A helical minibinder against cytochrome c from a Methylothermaceae bacterium

A cysteine from the CXXCH motif, the usual point of heme attachment in c-type cytochromes, lay within the site studied here on cytochrome c from a Methylothermaceae bacterium. Around it were a short helical stretch and loops rich in proline, leucine and glycine. All structures and binding effects described here were computed, not measured.

Target sequence: MNSNFLLLSACLLMASTLQASPLDQGDTARGESLYQTYCAACHGPDGRGLVPGTPDLTRRWKRSPPDWEQVFESVRDGFQSPGSPLAMPPRGGSDLSDSELWDILAYMKQRFASSTP

Starting binder, 94 residues: SDEDEEEDRQARARIHRFFASQIRYFLRHHANDDEAFERFIEALEEAREAFERFYDEHYAGPDEAERRRRMRRFIRRALRRSLRELRRERRRLQ

This is the structural model for those sequences.
């Protein structure tokens, strides 16, 4: 085996192991600021929900941790739960970037989904 | 202060976007459903009340009574405008 083939294989393996999820790379301090600015009016500063159809995320996510990629796609694209009279609009009705949404989700995971006794 | 004015401008923009986004979503998915329409109107009124409570608490200080009044007035006006648009566009699509 030549040295170039071994080096290429090692780089591919290193790259695979170094790819952290956008959630793990999220800036929770920026996420907190963005959440309070763009999300809290509907979801509440404590995540318990303020407007009709907005769930108590602290109960839902602690009881059953979500697939965070699916949460991201739902926030990005918008959704309406069956039977809910209101929708979650795409990006909460904001112009936030995908990176900013991941910061918010990192904060929300830390704040609302942690399994703290 | 200038920071208060910017915060209030951003709050008003969020309220506007919420109602506009809800109207757009309803018209796209439920425009011809009369029962959904009645529930939607009721939910928008409840959202208005929830927003008023949120900003009443957010601006709770004694120096902030005028900010509270302005925000309540804006929220009510935003809903009225959105309901007029909703009814107009619903008639056009039916």
């Amino acid at each position: 085996m030549n040295s170039n083939f071994l080096l290429l294989s090692a780089c591919l393996l290193m790259a695979s192991t170094l790819q952290a999820s956008p959630l793990d790379q999220g800036d929770t301090a920026r996420g907190e600021s963005l959440y309070q600015t763009y999300c809290a009016a509907c979801h509440g500063p404590d995540g318990r929900g303020l407007v009709p159809g907005t769930p108590d995320l602290t109960r839902r996510w602690k009881r059953s941790p979500p697939d965070w990629e699916q949460v991201f796609e739902s926030v990005r694209d918008g959704f309406q739960s069956p039977g809910s009279p209101l929708a979650m609009p795409p990006r909460g009705g904001s112009d936030l970037s995908d990176s900013e949404l991941w910061d918010i989700l990192a904060y929300m995971k830390q704040r609302f989904a942690s399994s703290t006794p | 202060s200038d920071e208060d004015e910017e915060e209030d401008r951003q709050a008003r923009a969020r309220i506007h976007r919420f109602f506009a986004s809800q109207i757009r979503y309803f018209l796209r998915h439920h425009a011809n459903d009369d029962e959904a329409f009645e529930r939607f109107i009721e939910a928008l009124e409840e959202a208005r009340e929830a927003f008023e409570r949120f900003y009443d608490e957010h601006y709770a200080g004694p120096d902030e009574a005028e900010r509270r009044r302005r925000m309540r007035r804006f929220i009510r006006r935003a809903l009225r405008r959105s309901l007029r648009e909703l009814r107009r566009e619903r008639r056009r699509l039916q």

The binder met the target with two helices. On the first, Arg14 and Arg17 hydrogen-bonded to the target backbone, Phe18 lay against target Cys42, and Ser21, Gln22 and Tyr25 lined the target loop from Gln80 to Pro89. On the second, Phe40, Ala43 and Leu44 gathered around target Leu86, while Phe51 and Phe54 covered target Ala41 and its surroundings. Each variant carried several binder mutations and was compared with the reference, the best design up to that point.

With methionine in place of Arg17, glutamine in place of Glu46 and leucine in place of Ala47, predicted binding was essentially unchanged. Methionine lost the hydrogen bond to target Gly93, glutamine stayed on target Pro52, and leucine settled against target Val51. Gains and losses may have cancelled, and the starting design remained the reference.

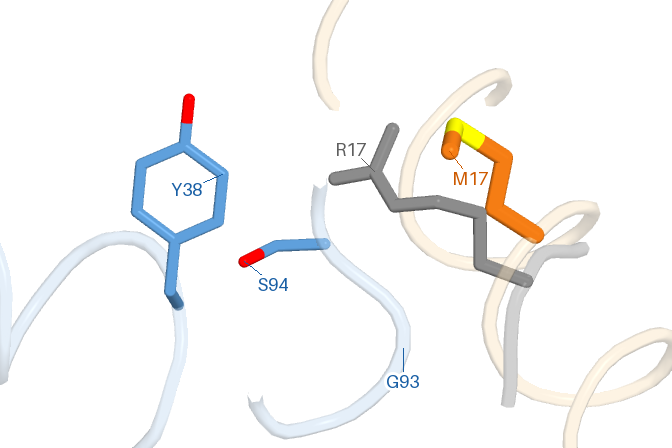
Methionine in place of Arg17 near target Tyr38, Gly93 and Ser94, with the old side chain gray, the new one orange and target residues blue. Dashes in these pictures mark polar contacts in a single prediction; some don't hold up in repeat predictions, and the text doesn't count them.

Leucine in place of Tyr25, lysine in place of Leu44 and tyrosine in place of Phe51 were predicted to impair binding severely. No reliable complex emerged. Leu44 had rested on target Leu86, a hydrophobic partner probably ill suited to a charged lysine.

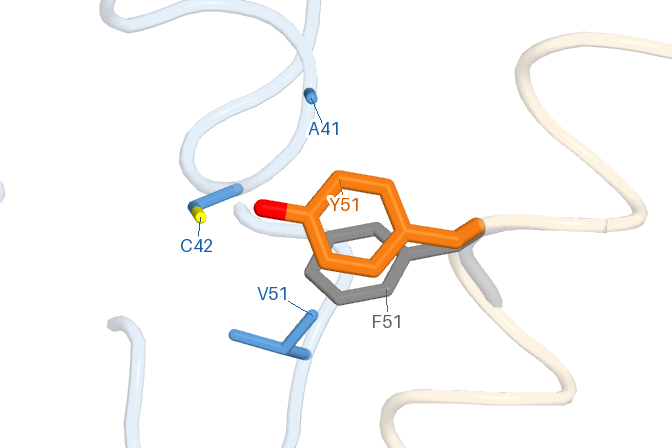
Tyrosine in place of Phe51, overlaid on the reference pose, with target Ala41, Cys42 and Val51.

A variant with leucine in place of Tyr25, threonine in place of Phe51 and leucine in place of Phe54 was expected to be a much weaker binder. Its position on the target was uncertain. Removing aromatic rings from both helices at once may have left too little packing surface.

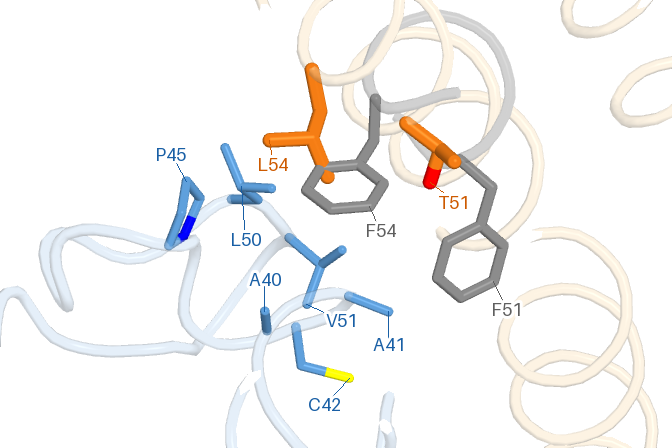
Threonine in place of Phe51 and leucine in place of Phe54, with target Ala41, Cys42, Leu50 and Val51.

For tyrosine in place of Phe18, asparagine in place of Ala43 and methionine in place of Ala50, the predicted effect was strongly negative. The binder found no convincing placement. The original residues had met target Cys42, Pro85, Leu86 and Val51, where added bulk or polarity may have fitted poorly.

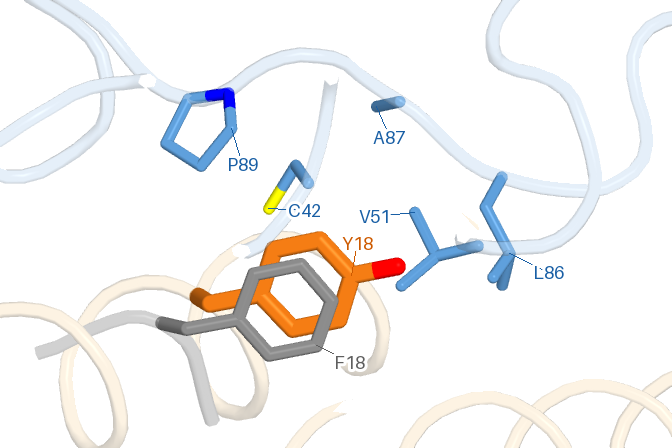
Tyrosine in place of Phe18, with target Cys42, Val51 and Leu86.

Tyrosine in place of Arg14, aspartate in place of Arg17 and serine in place of Ala47 reduced predicted binding. Tyrosine lay against target Tyr38 and Ala41 and serine against target Val51, but aspartate made no lasting contact. The arginines' hydrogen bonds to the backbone of target Thr37 and Gly93 were gone, a plausible cause.

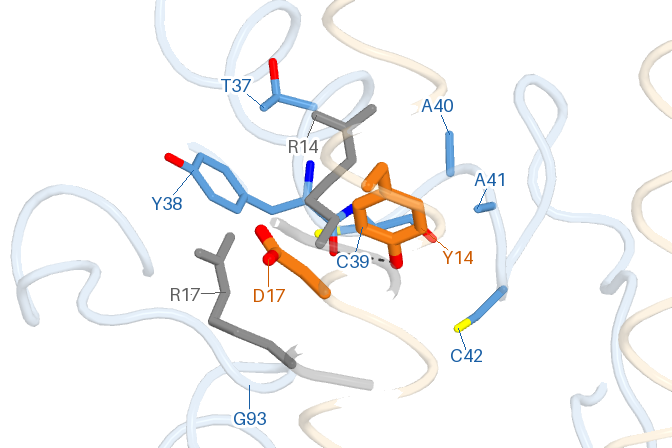
Tyrosine in place of Arg14 and aspartate in place of Arg17, with target Thr37, Tyr38, Ala41 and Gly93.

Leucine in place of Arg14, glutamate in place of Gln22 and tyrosine in place of Glu46 were predicted to impair binding. Glutamate kept the glutamine's contacts with target Leu86 and Ala87, and tyrosine remained on target Pro52. The clearest loss was the bond to target Thr37, which a leucine side chain cannot make.

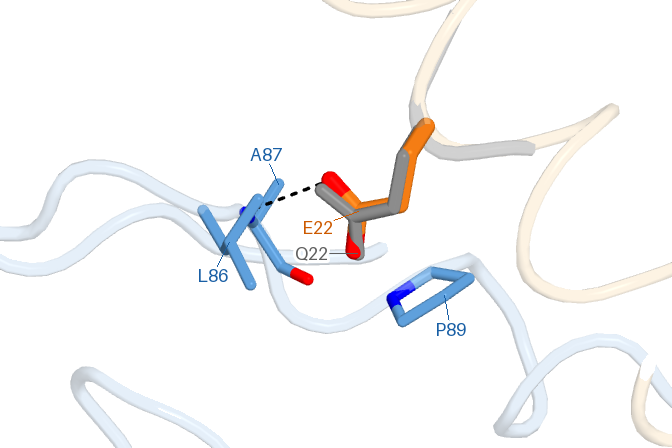
Glutamate in place of Gln22, with target Leu86, Ala87 and Pro89.

With glutamate in place of Phe40, isoleucine in place of Glu46 and leucine in place of Phe54, predicted binding fell sharply. No dependable pose was obtained. Exchanging the ring on target Leu86 for a negative charge was a likely contributor.

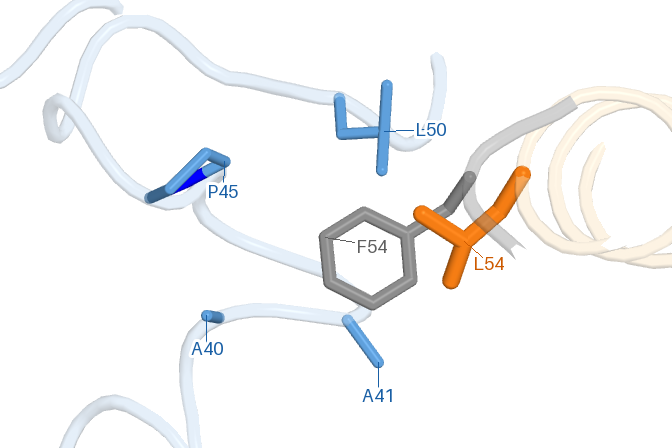
Leucine in place of Phe54, with target Ala40, Ala41, Pro45 and Leu50.

Asparagine in place of Tyr25, methionine in place of Phe40 and leucine in place of Phe54 left predicted binding about the same, and the reference stood. Asparagine hydrogen-bonded to target Gln80, methionine grazed target Leu86, and leucine shifted to target Pro45. Binder Arg17 took over the bond to target Thr37 from Arg14. Leucine at position 54 was thus tolerable, suggesting that its earlier failures depended on the accompanying mutations.

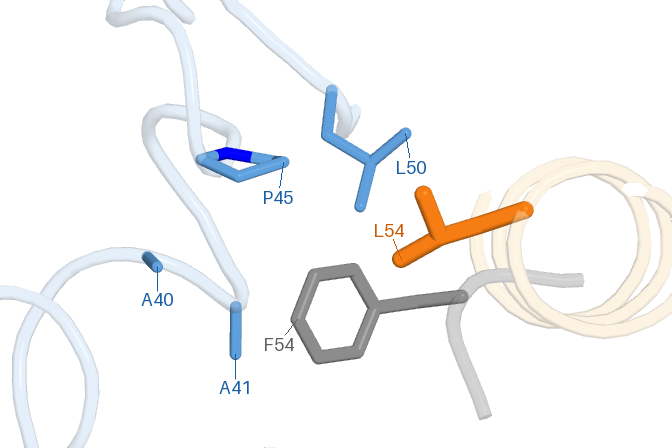
Leucine in place of Phe54, shown with target Ala40, Ala41, Pro45 and Leu50.

The variant with histidine in place of Arg14, glutamate in place of Arg17 and arginine in place of Ala47 was expected to be a weaker binder. Histidine bonded to the backbone of target Tyr38 and the new arginine reached target Cys42, but the bonds to target Thr37 and Gly93 disappeared. An acid at position 17 again seemed a poor substitute for a hydrogen-bond donor.

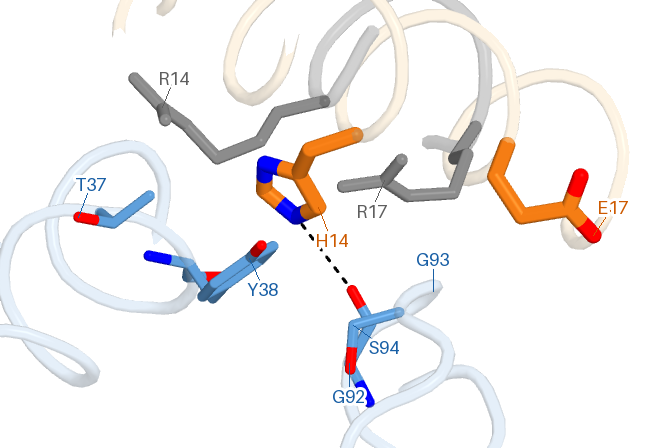
Histidine in place of Arg14 and glutamate in place of Arg17, with target Thr37, Tyr38 and Gly93.

Leucine in place of Phe18, valine in place of Ala43 and phenylalanine in place of Leu44 had a strongly negative predicted effect. The complex could not be modelled with confidence. All the new residues were hydrophobic, so shape was the likelier problem: less bulk at target Cys42 and more around target Leu86.

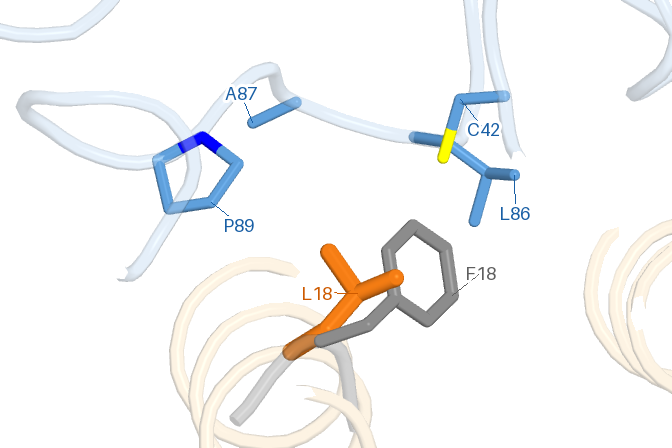
Leucine in place of Phe18, with target Cys42, Leu86 and Pro89.

Lysine in place of Arg28, alanine in place of Arg39 and tyrosine in place of Phe51 were predicted to improve binding greatly, and this variant became the reference. The tyrosine hydrogen-bonded to the backbone of target Ala41 and lay against target Leu50 and Val51. Binder Arg17 replaced Arg14 on target Thr37 and Tyr38, and Tyr25 reached target Pro90. Positions 28 and 39 made little or no contact, so the new bond at position 51 was an attractive explanation, although it was not isolated and the same tyrosine had appeared in a much weaker variant.

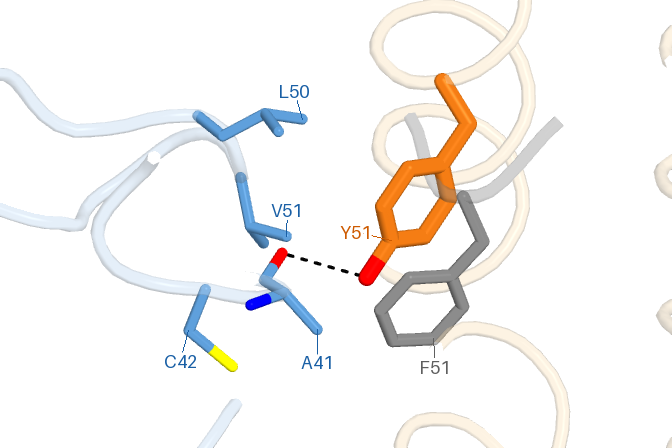
Tyrosine in place of Phe51, with target Ala41, Cys42, Leu50 and Val51.

Against this reference, tyrosine in place of Phe18, valine in place of Ala39 and arginine in place of Ala50 greatly reduced predicted binding. Tyrosine stayed on target Cys42 and Val51, valine met target Pro85, and arginine spanned target Val51 and Pro52. These contacts did not explain the drop.

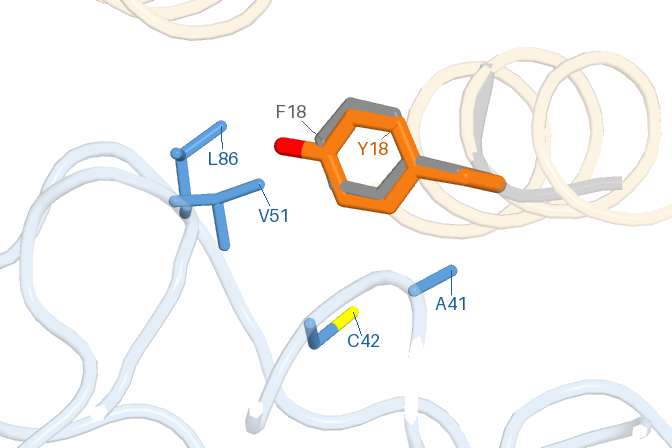
Tyrosine in place of Phe18, with target Ala41, Cys42, Val51 and Leu86.

For serine in place of Arg17, arginine in place of Phe18 and methionine in place of Ala39, the predicted effect was strongly negative. Serine bonded to target Gly93 and arginine to target Tyr38, while methionine only brushed the target. Position 18 no longer covered target Cys42 and Val51, and binder Tyr51 lost its bond to target Ala41. The new polar contacts apparently could not make up for these losses.

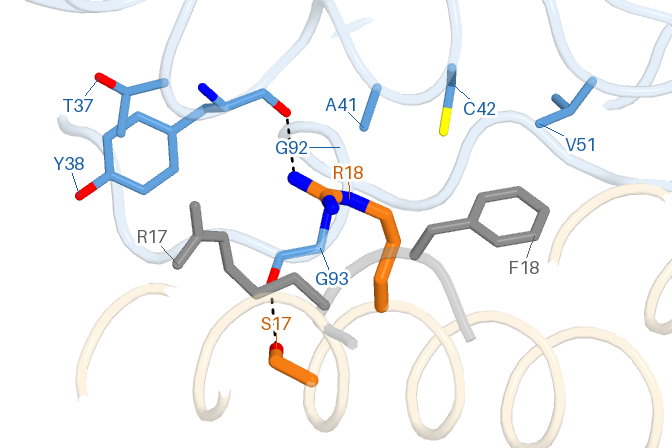
Serine in place of Arg17 and arginine in place of Phe18, with target Tyr38, Cys42, Val51 and Gly93.

Serine in place of Arg17, leucine in place of Ala39 and tryptophan in place of Ala50 gave what was expected to be a far weaker binder. Tryptophan added contact with target Leu50 and leucine hardly reached target Pro85. The short serine let go of target Thr37 and Tyr38, which may have outweighed the added surface.

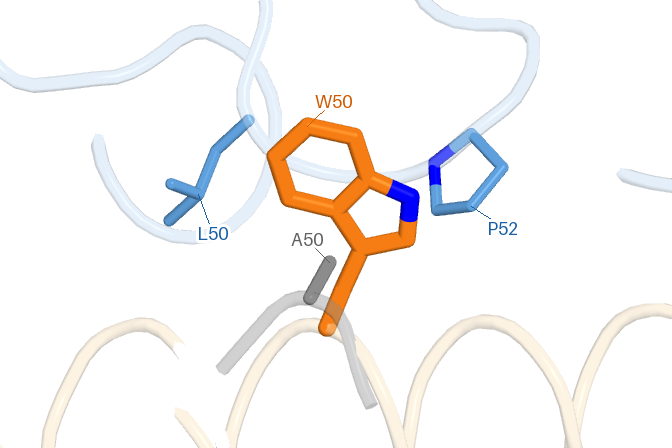
Tryptophan in place of Ala50, with target Leu50 and Pro52.

Lysine in place of Gln22, tryptophan in place of Tyr25 and leucine in place of Glu46 were predicted to impair binding heavily. No trustworthy pose resulted. Gln22 had bonded to the backbone of target Ala87 and Tyr25 had fitted against target Gln80 and Pro90, an arrangement that larger side chains may have disrupted.

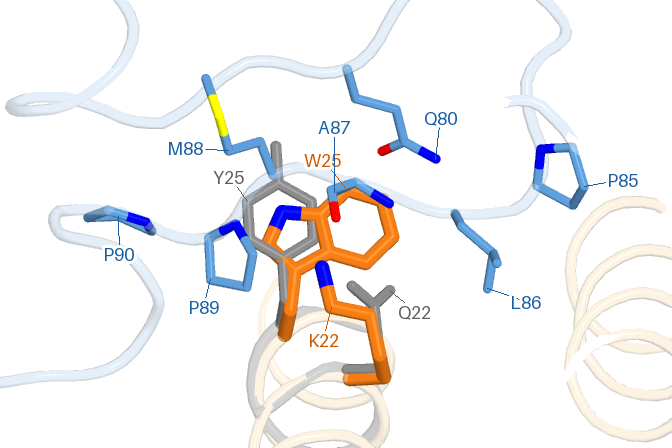
Lysine in place of Gln22 and tryptophan in place of Tyr25, overlaid on the reference pose, with target Gln80, Ala87 and Pro90.

With alanine in place of Ser21, aspartate in place of Glu46 and histidine in place of Tyr51, predicted binding was improved, and the variant became the reference. Alanine stayed on target Pro89, a nonpolar partner that plausibly suited it, while aspartate largely withdrew from target Pro52. Histidine gave up target Val51 but preserved the bond to target Ala41, suggesting that a donor mattered more there than ring size.

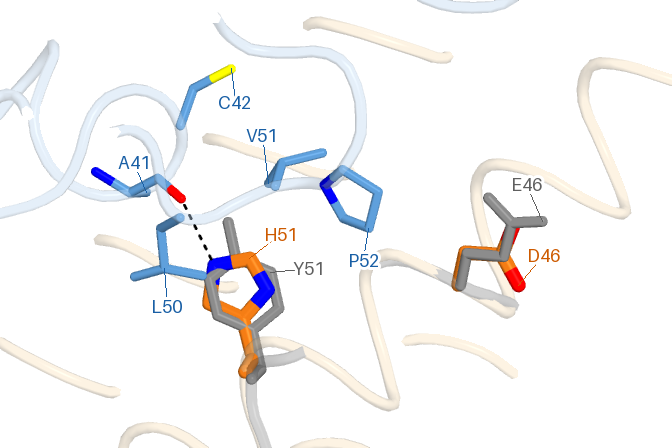
Aspartate in place of Glu46 and histidine in place of Tyr51, with target Ala41, Leu50, Val51 and Pro52.

Glutamate in place of Gln22, tyrosine in place of Phe40 and leucine in place of Ala43 sharply reduced predicted binding. The binder had no well-defined placement. All the original residues had touched target Leu86, and crowding or added polarity there was a possible cause.

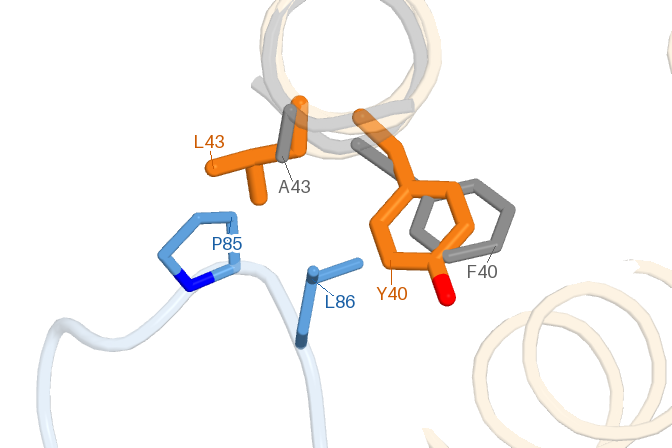
Tyrosine in place of Phe40 and leucine in place of Ala43, overlaid on the reference pose, with target Pro85 and Leu86.

The best design carried Ala21, Lys28, Ala39, Asp46 and His51. It was expected to be a much stronger binder than the starting design, and its interface was modelled with confidence.

Final sequence: SDEDEEEDRQARARIHRFFAAQIRYFLKHHANDDEAFEAFIEALEDAREAHERFYDEHYAGPDEAERRRRMRRFIRRALRRSLRELRRERRRLQ

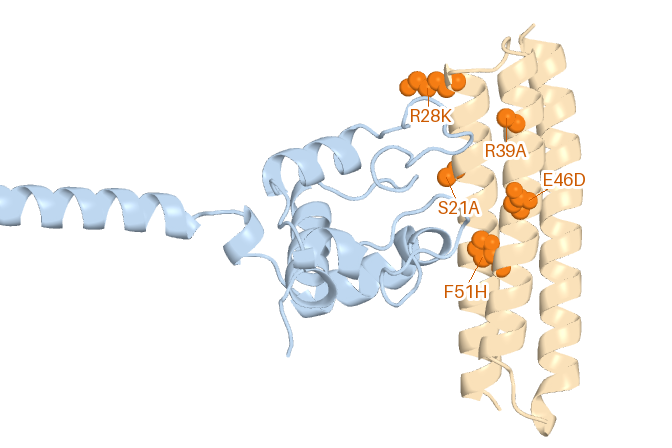
The final complex, with the target pale blue, the binder pale orange and side chains that differ from the start as orange spheres.

The predictions favored a binder that combined close nonpolar packing with hydrogen bonds to the target backbone. The preferred donors were histidine or tyrosine at position 51 for target Ala41, arginine at 17 for target Thr37, and glutamine at 22 for target Ala87. The packing came from Phe18 on target Cys42 and Val51, Tyr25 on target Gln80 and Pro90, Phe40 on target Leu86, and a hydrophobic residue at 54 near target Pro45. Small alanines suited position 21 beside target Pro89, position 43 beside target Pro85 and Leu86, and position 50 beside target Pro52. Since no mutation was tested alone, the cautions were inferences too: the predictions disfavored replacing Phe18, enlarging Ala43 or Ala50, putting an acid or serine at position 17, and bringing charge against target Leu86.